A lysine on one of the target's helices stood out at this site, with binder aspartates gathered around its positive charge. The target was a DUF3597 domain-containing protein from Sphingomonadales, possibly just one domain of it, and the design was a minibinder of 94 residues.

Here is the target: MSVFGAIKDAIFGKDETPAAPASPPPAAAPAAAAPPPPPPPAPAAKPAPTAEAIYAVLDDRAKARGEDLNYKTSIVDLMKALGQDSSLENRKKLAGELGYTGDTNDSATMNIWLHEKTMERLLR

And here is the starting binder: GLNEFEFNQLRDEGQDASEGDPEKFLEVKKKLEELAKKNGGYVLFYMDKDGDPTAKYFKTEKEMKEFEKKNAENVKRFKELEKKQKEAYKKLLQ

Predicted starting complex, target first:
């Protein structure tokens, strides 16, 4: 699973088809530890065009965590709200996936770019 | 009002610096204190639920002290991290 894909799935749901919500996988699930729970409720927005819809999901997630997360301006807080690994290492992976070509050791510059690019891709 | 974008980027920069750049960590902490003072408010530093150092701005001292009381252990943990950063920076100057 890509880092961006995990972010997108956390906001919009894994399949985004109405026939899939809360259903177990159709093929034989391996008998590993318990099958994964269904993904958390995604917003019911079929088009995902607006930042307001995304922010509503992020706000609900931040409130569920009980933290004052600044997801509108911080890629770190956006990832924390979604329960994603927000470490510098994982943000460098996300940077590579999204095509960042700058210095990943300049995390201040990278983080600004990451937030903008992540939101841009989510709005497609 | 407070420039929330600048505050949040500085906060994240300090969080990243805590992993091996004690000079930058202490510099950023000072910048956050200066930004809060310039805007007539208060900043509190503490460890968040993921164990990362973070900062929060408050318009009034009352709000800051209420938060500090509710989060006393995480404020203490930040002070321990800050002490380690100061010790590490002092070694770099030797």
């Amino acid at each position: 699973m890509s880092v961006f894909g995990a972010i997108k799935d956390a906001i919009f749901g894994k399949d985004e088809t109405p026939a899939a919500p809360a259903s177990p996988p159709p093929a034989a699930a391996p008998a590993a530890a318990a099958p994964p729970p269904p993904p958390p409720p995604a917003p019911a927005a079929k088009p995902a065009p607006t930042a307001e819809a995304i922010y509503a999901v992020l706000d609900d997630r931040a409130k569920a965590r009980g933290e004052d997360l600044n997801y509108k301006t911080s890629i770190v807080d956006l990832m924390k709200a979604l329960g994603q690994d927000s470490s510098l290492e994982n943000r460098k992976k996300l940077a590579g996936e999204l095509g960042y070509t700058g210095d990943t050791n300049d995390s201040a510059t990278m983080n600004i770019w990451l937030h903008e690019k992540t939101m841009e891709r989510l709005l497609r | 009002g407070l420039n929330e974008f600048e505050f949040n980027q500085l906060r994240d920069e300090g969080q990243d610096a805590s992993e091996g750049d004690p000079e930058k960590f202490l510099e950023v902490k000072k910048k956050l204190e200066e930004l809060a003072k310039k805007n007539g408010g208060y900043v509190l530093f503490y460890m968040d639920k993921d164990g990362d150092p973070t900062a929060k701005y408050f318009k009034t001292e009352k709000e800051m002290k209420e938060f500090e009381k509710k989060n006393a252990e995480n404020v203490k943990r930040f002070k321990e991290l800050e002490k380690k950063q100061k010790e590490a920076y002092k070694k770099l100057l030797q």

Structures and effects on binding all came from computer prediction, and none was measured in a laboratory.

That lysine was the target's K80, and it faced the binder's sheet and an adjoining loop. The binder's first helix lay along a neighbouring stretch that included the target's N70, S74, V76 and R91. As you follow along, residues numbered 56 or lower are the binder's, and those from 65 upward are the target's. Each step was made on the best design so far and compared with it.

We began with Q15Y, in the first helix, where the glutamine only grazed V76 and K80. The predicted effect was positive, and the change was kept. The tyrosine packed against V76, so its ring may have offered that hydrophobic side chain a better partner.

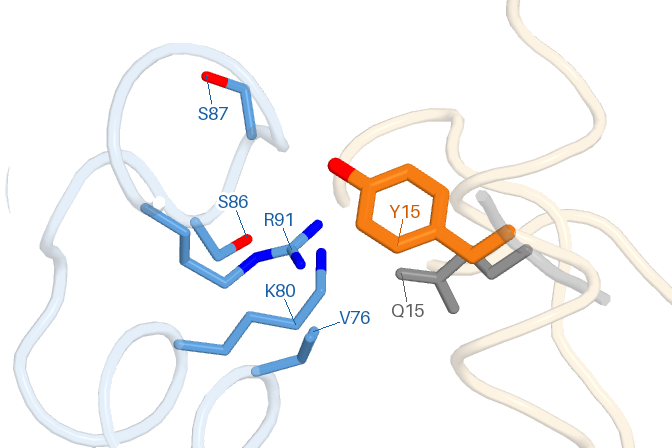
Q15Y near the target's V76, K80 and S86, with the old side chain gray, the new one orange and target residues blue. Dashes in these pictures mark polar contacts in a single prediction; only those that persist from model to model count as bonds in the text.

Next came D52N, on the second strand, where the aspartate formed a salt bridge with K80. This design was far inferior by the score. Asparagine only brushed K80 and S86, and the binder's D50 lost its own bridge to K80. With the shape nearly unchanged, the missing charge was the likely cause.

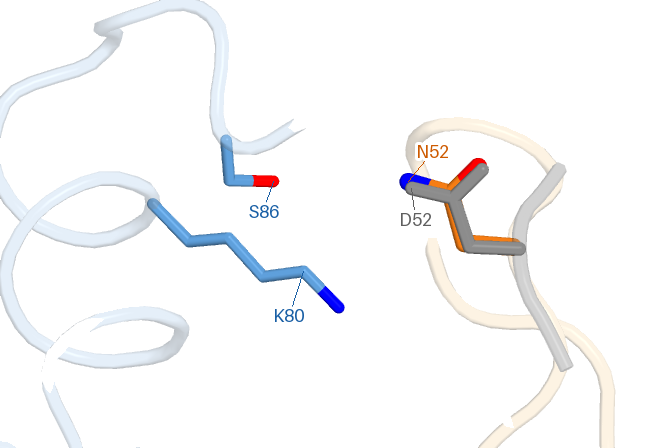
D52N beside the target's K80 and S86.

E19R reversed a charge in the first helix, at a glutamate with no lasting target contact. The predicted effect was negative. Arginine found no steady partner either, although Y15 gained a hydrogen bond to S86. The contacts did not explain the decline.

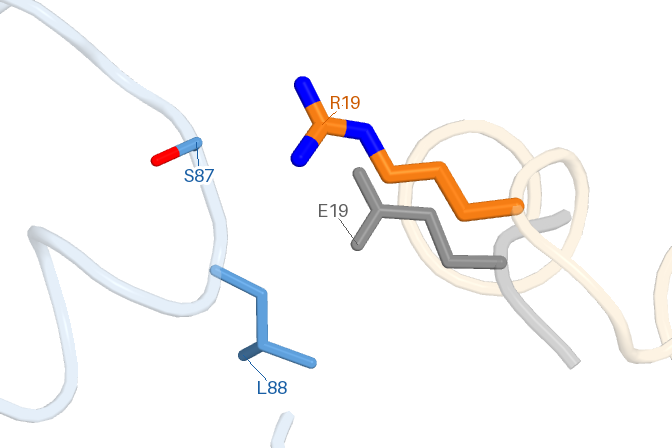
E19R near the target's S87 and L88.

R11Q replaced a helix arginine that hydrogen-bonded to S74 and formed a salt bridge with D77. By the score, the variant was far inferior, and it could not be placed on the target with confidence. A shorter, neutral side chain presumably could not stand in for that charged anchor.

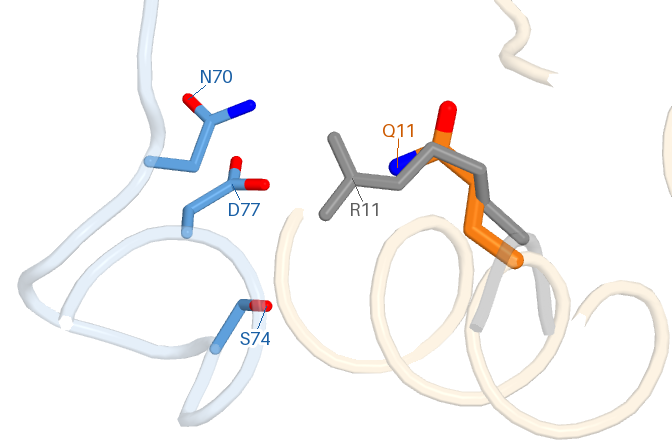
R11Q laid onto the earlier design's pose, with the target's N70, S74 and D77.

With D52E, the aspartate bridging to K80 kept its charge and grew by one carbon. The predicted effect was strongly negative. Glutamate hardly reached K80, and D50 again lost its bridge. Evidently the carboxylate also had to sit in the right place.

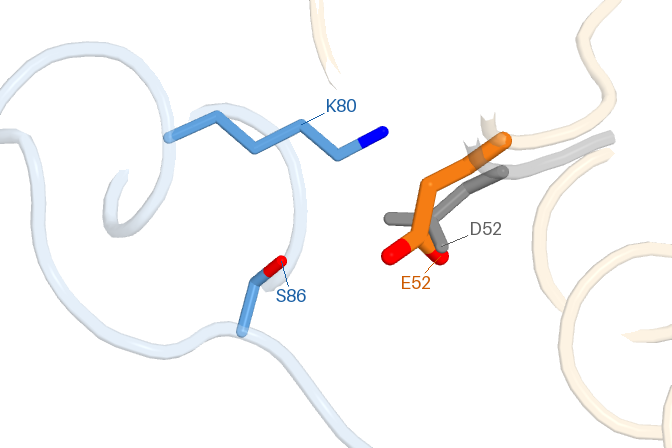
D52E with the target's K80 and S86.

D48E made the same extension on the first strand, at another aspartate paired with K80. It proved far inferior by the score. Glutamate kept the bridge and packed on K80, but lay close to the acidic E67 and D77, while the binder's K49 stopped packing on E67. The extra length may have carried its charge into repulsion.

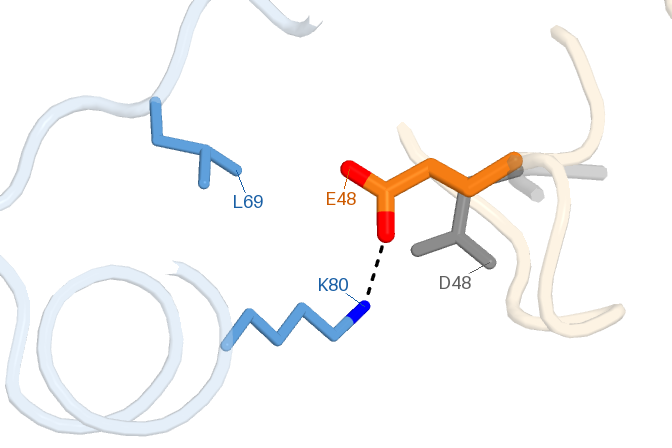
D48E beside the target's L69 and K80.

Then Y15R exchanged the ring resting on V76 for a long, positive side chain. The predicted effect was negative. Arginine packed on V76 and S86 and hydrogen-bonded to S86, but it sat near K80 and R91. Repulsion from those like charges probably outweighed the added contacts.

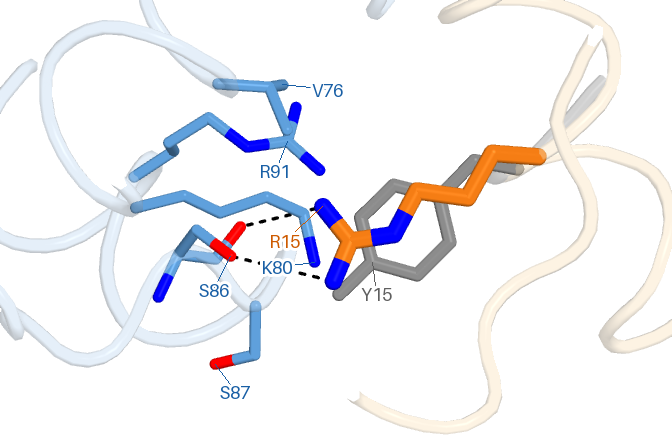
Y15R among the target's V76, K80, S86 and R91.

N8R changed a helix asparagine that packed on N70 and hydrogen-bonded to both N70 and T73. The result was far inferior by the score. Arginine held on to N70 but lost T73. That seemed little to account for so large a drop, and its length or charge may have suited the spot poorly.

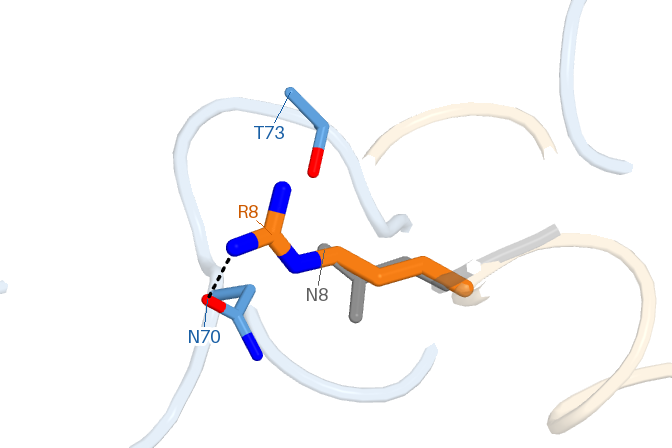
N8R against the target's N70 and T73.

D12W altered a helix aspartate that hydrogen-bonded to S74 and packed on V76, close to the like charge of D77. The predicted effect was strongly negative, and no reliable binding pose emerged. Tryptophan was probably too bulky here, and it could not accept a hydrogen bond as the carboxylate had.

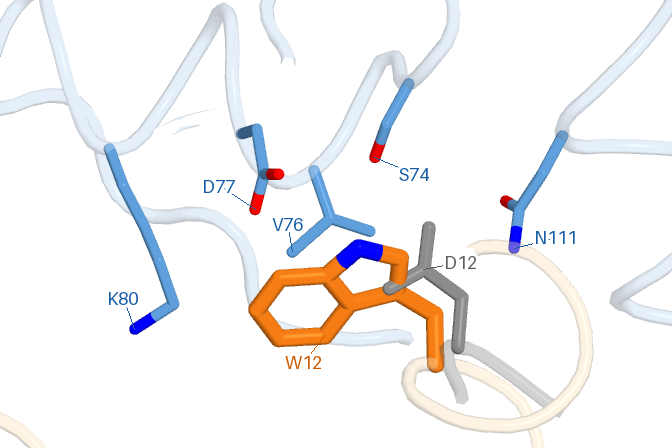
D12W near the target's S74, V76 and D77.

N8I took the asparagine bonded to N70 and T73 and made it hydrophobic. This design was superior by the score and became the best design so far, carrying Y15 and I8. Isoleucine simply packed on N70, while R11 gained a hydrogen bond to that residue. So the asparagine's bonds were dispensable, and a compact side chain may have let R11 engage N70 instead.

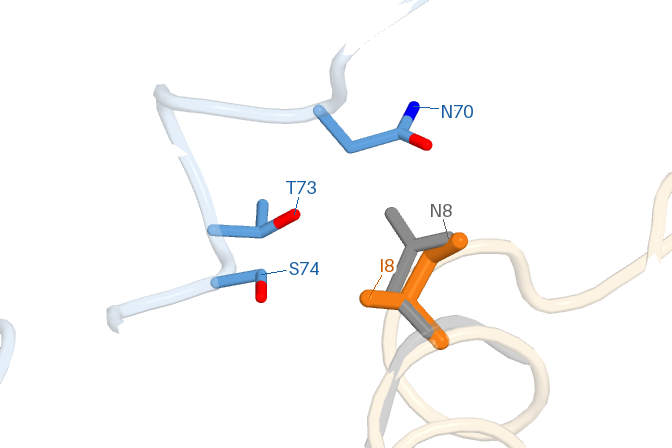
N8I with the target's N70, T73 and S74.

R11H then tested the arginine, which now reached N70 as well as S74 and D77. The predicted effect was negative, and large. Histidine made no lasting target contact, though Y15 picked up a hydrogen bond to S86. Like glutamine, it probably lacked both the reach and the dependable positive charge.

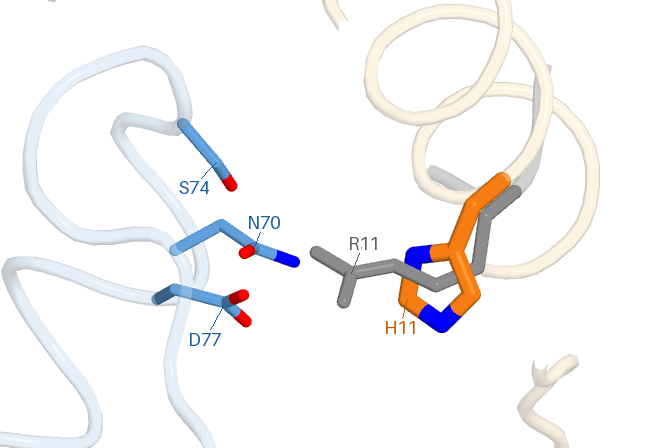
R11H facing the target's N70, S74 and D77.

Y15Q put the original glutamine back in place of the tyrosine on V76. The two designs were about level by the score. Glutamine again only skimmed V76 and K80, and K49 lost its backbone hydrogen bond to E67, while D48 no longer sat near that acid. Tyrosine stayed, but its earlier advantage looked small or dependent on the surrounding sequence.

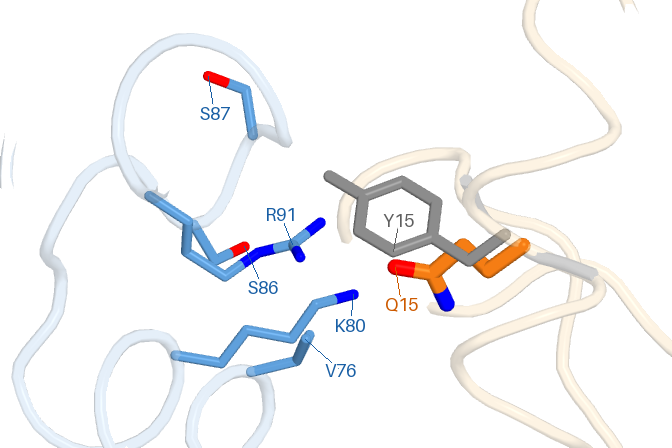
Y15Q near the target's V76, K80 and S86.

D48L removed the charge from an aspartate that bridged to K80 while lying near E67. The variant was inferior by the score. Leucine packed on K80, and D50 lost its salt bridge with R65. Hydrophobic contact apparently did not make up for the lost charge pairs, though the setback was milder than with glutamate.

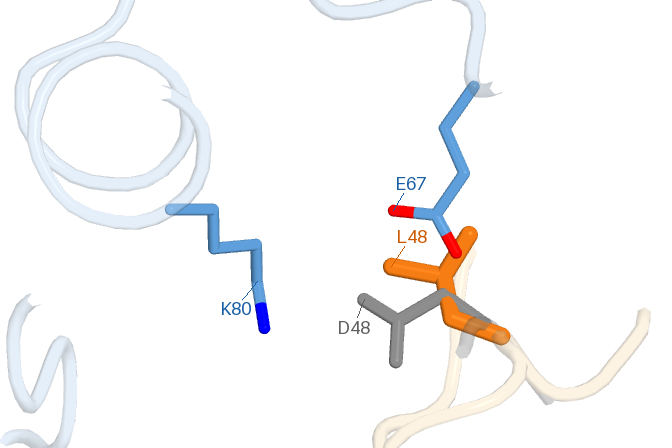
D48L beside the target's E67 and K80.

D52Y placed an aromatic ring where the aspartate met K80. Here the predicted effect was strongly negative. Tyrosine made only glancing contact with D85 and S87. Y15 gained hydrogen bonds to S86, but K49 lost its backbone bond to E67 and D50 once more let go of K80. This suggested that D52 helped hold the neighbouring loop in position.

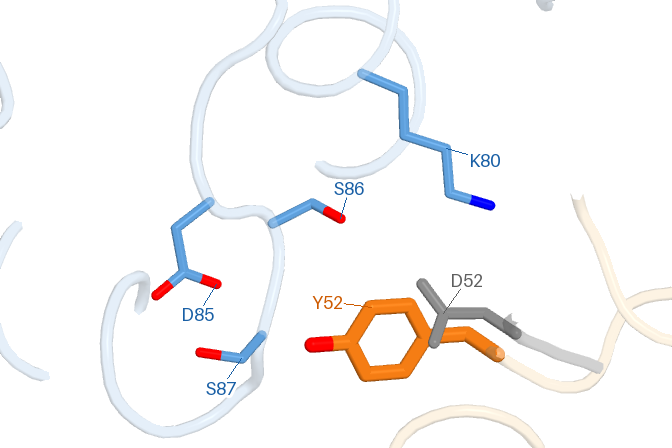
D52Y with the target's K80, D85, S86 and S87.

F5K, near the start of the helix, replaced a phenylalanine packed against T73 and I112. The predicted effect was roughly neutral, and phenylalanine was retained. Lysine still packed on T73 but left I112, while Q9 lost its hydrogen bond to the T73 backbone and R11 its bond to N70. Those contacts seemed not to be essential.

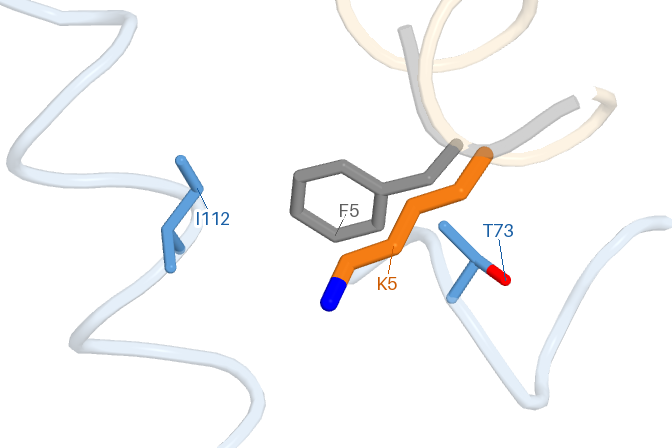
F5K near the target's T73 and I112.

Y15W enlarged the ring that lay against V76. By the score it was far inferior. Tryptophan packed on V76, S86, S87 and R91, so it touched more of the target and still fared badly. Crowding was a possible reason, although the contacts alone did not establish it.

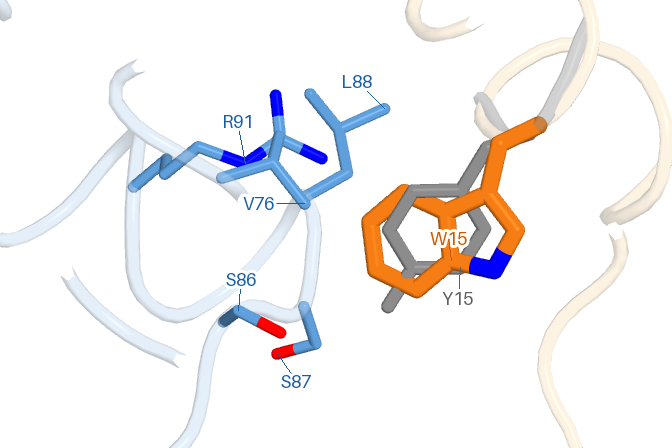
Y15W among the target's V76, S86, S87 and R91.

D16T changed a well-connected helix aspartate, which formed a salt bridge with R91, hydrogen-bonded to S107 and N111, and packed on L88 and S107. The predicted effect was positive, and the change was kept. Threonine packed on L88 and hydrogen-bonded to R91. Meanwhile the binder's E13 took up packing and hydrogen bonding with S107, and bonded to the backbone of A108. A small neutral residue may have allowed that nearby acid to settle against the target.

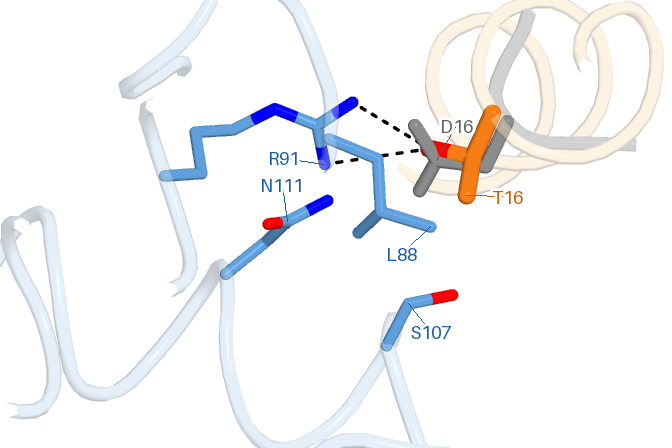
D16T with the target's L88, R91, S107 and N111.

That gave the best design overall, combining N8I, Q15Y and D16T. It was far superior to the start by the score, and its interface was predicted with confidence.

Here is its sequence: GLNEFEFIQLRDEGYTASEGDPEKFLEVKKKLEELAKKNGGYVLFYMDKDGDPTAKYFKTEKEMKEFEKKNAENVKRFKELEKKQKEAYKKLLQ

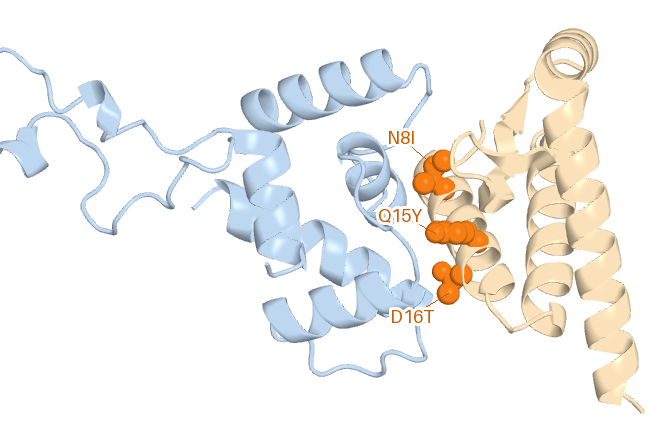
The final complex, with the target pale blue, the binder pale orange and side chains that differ from the start as orange spheres.

So what did this target want from a binder? Around K80, the predictions favored aspartate at binder positions 48 and 52, where neither a longer acid nor an uncharged residue served as well. D50 shared that lysine and also reached R65, though it was never changed itself. On the helix, they favored arginine at 11 to pair with D77, and the small aspartate at 12, over tryptophan, to bond with S74.

Around those anchors, the predictions favored a compact hydrophobic residue at 8 against N70, and threonine at 16 against L88 and R91. Position 15 took tyrosine over V76, with glutamine close behind or level, and position 5 accepted either phenylalanine or lysine. The things to avoid were arginine at 8, 15 or 19 and tryptophan at 12 or 15. For predicted binding, side chains of suitable length and charge mattered more than extra contacts.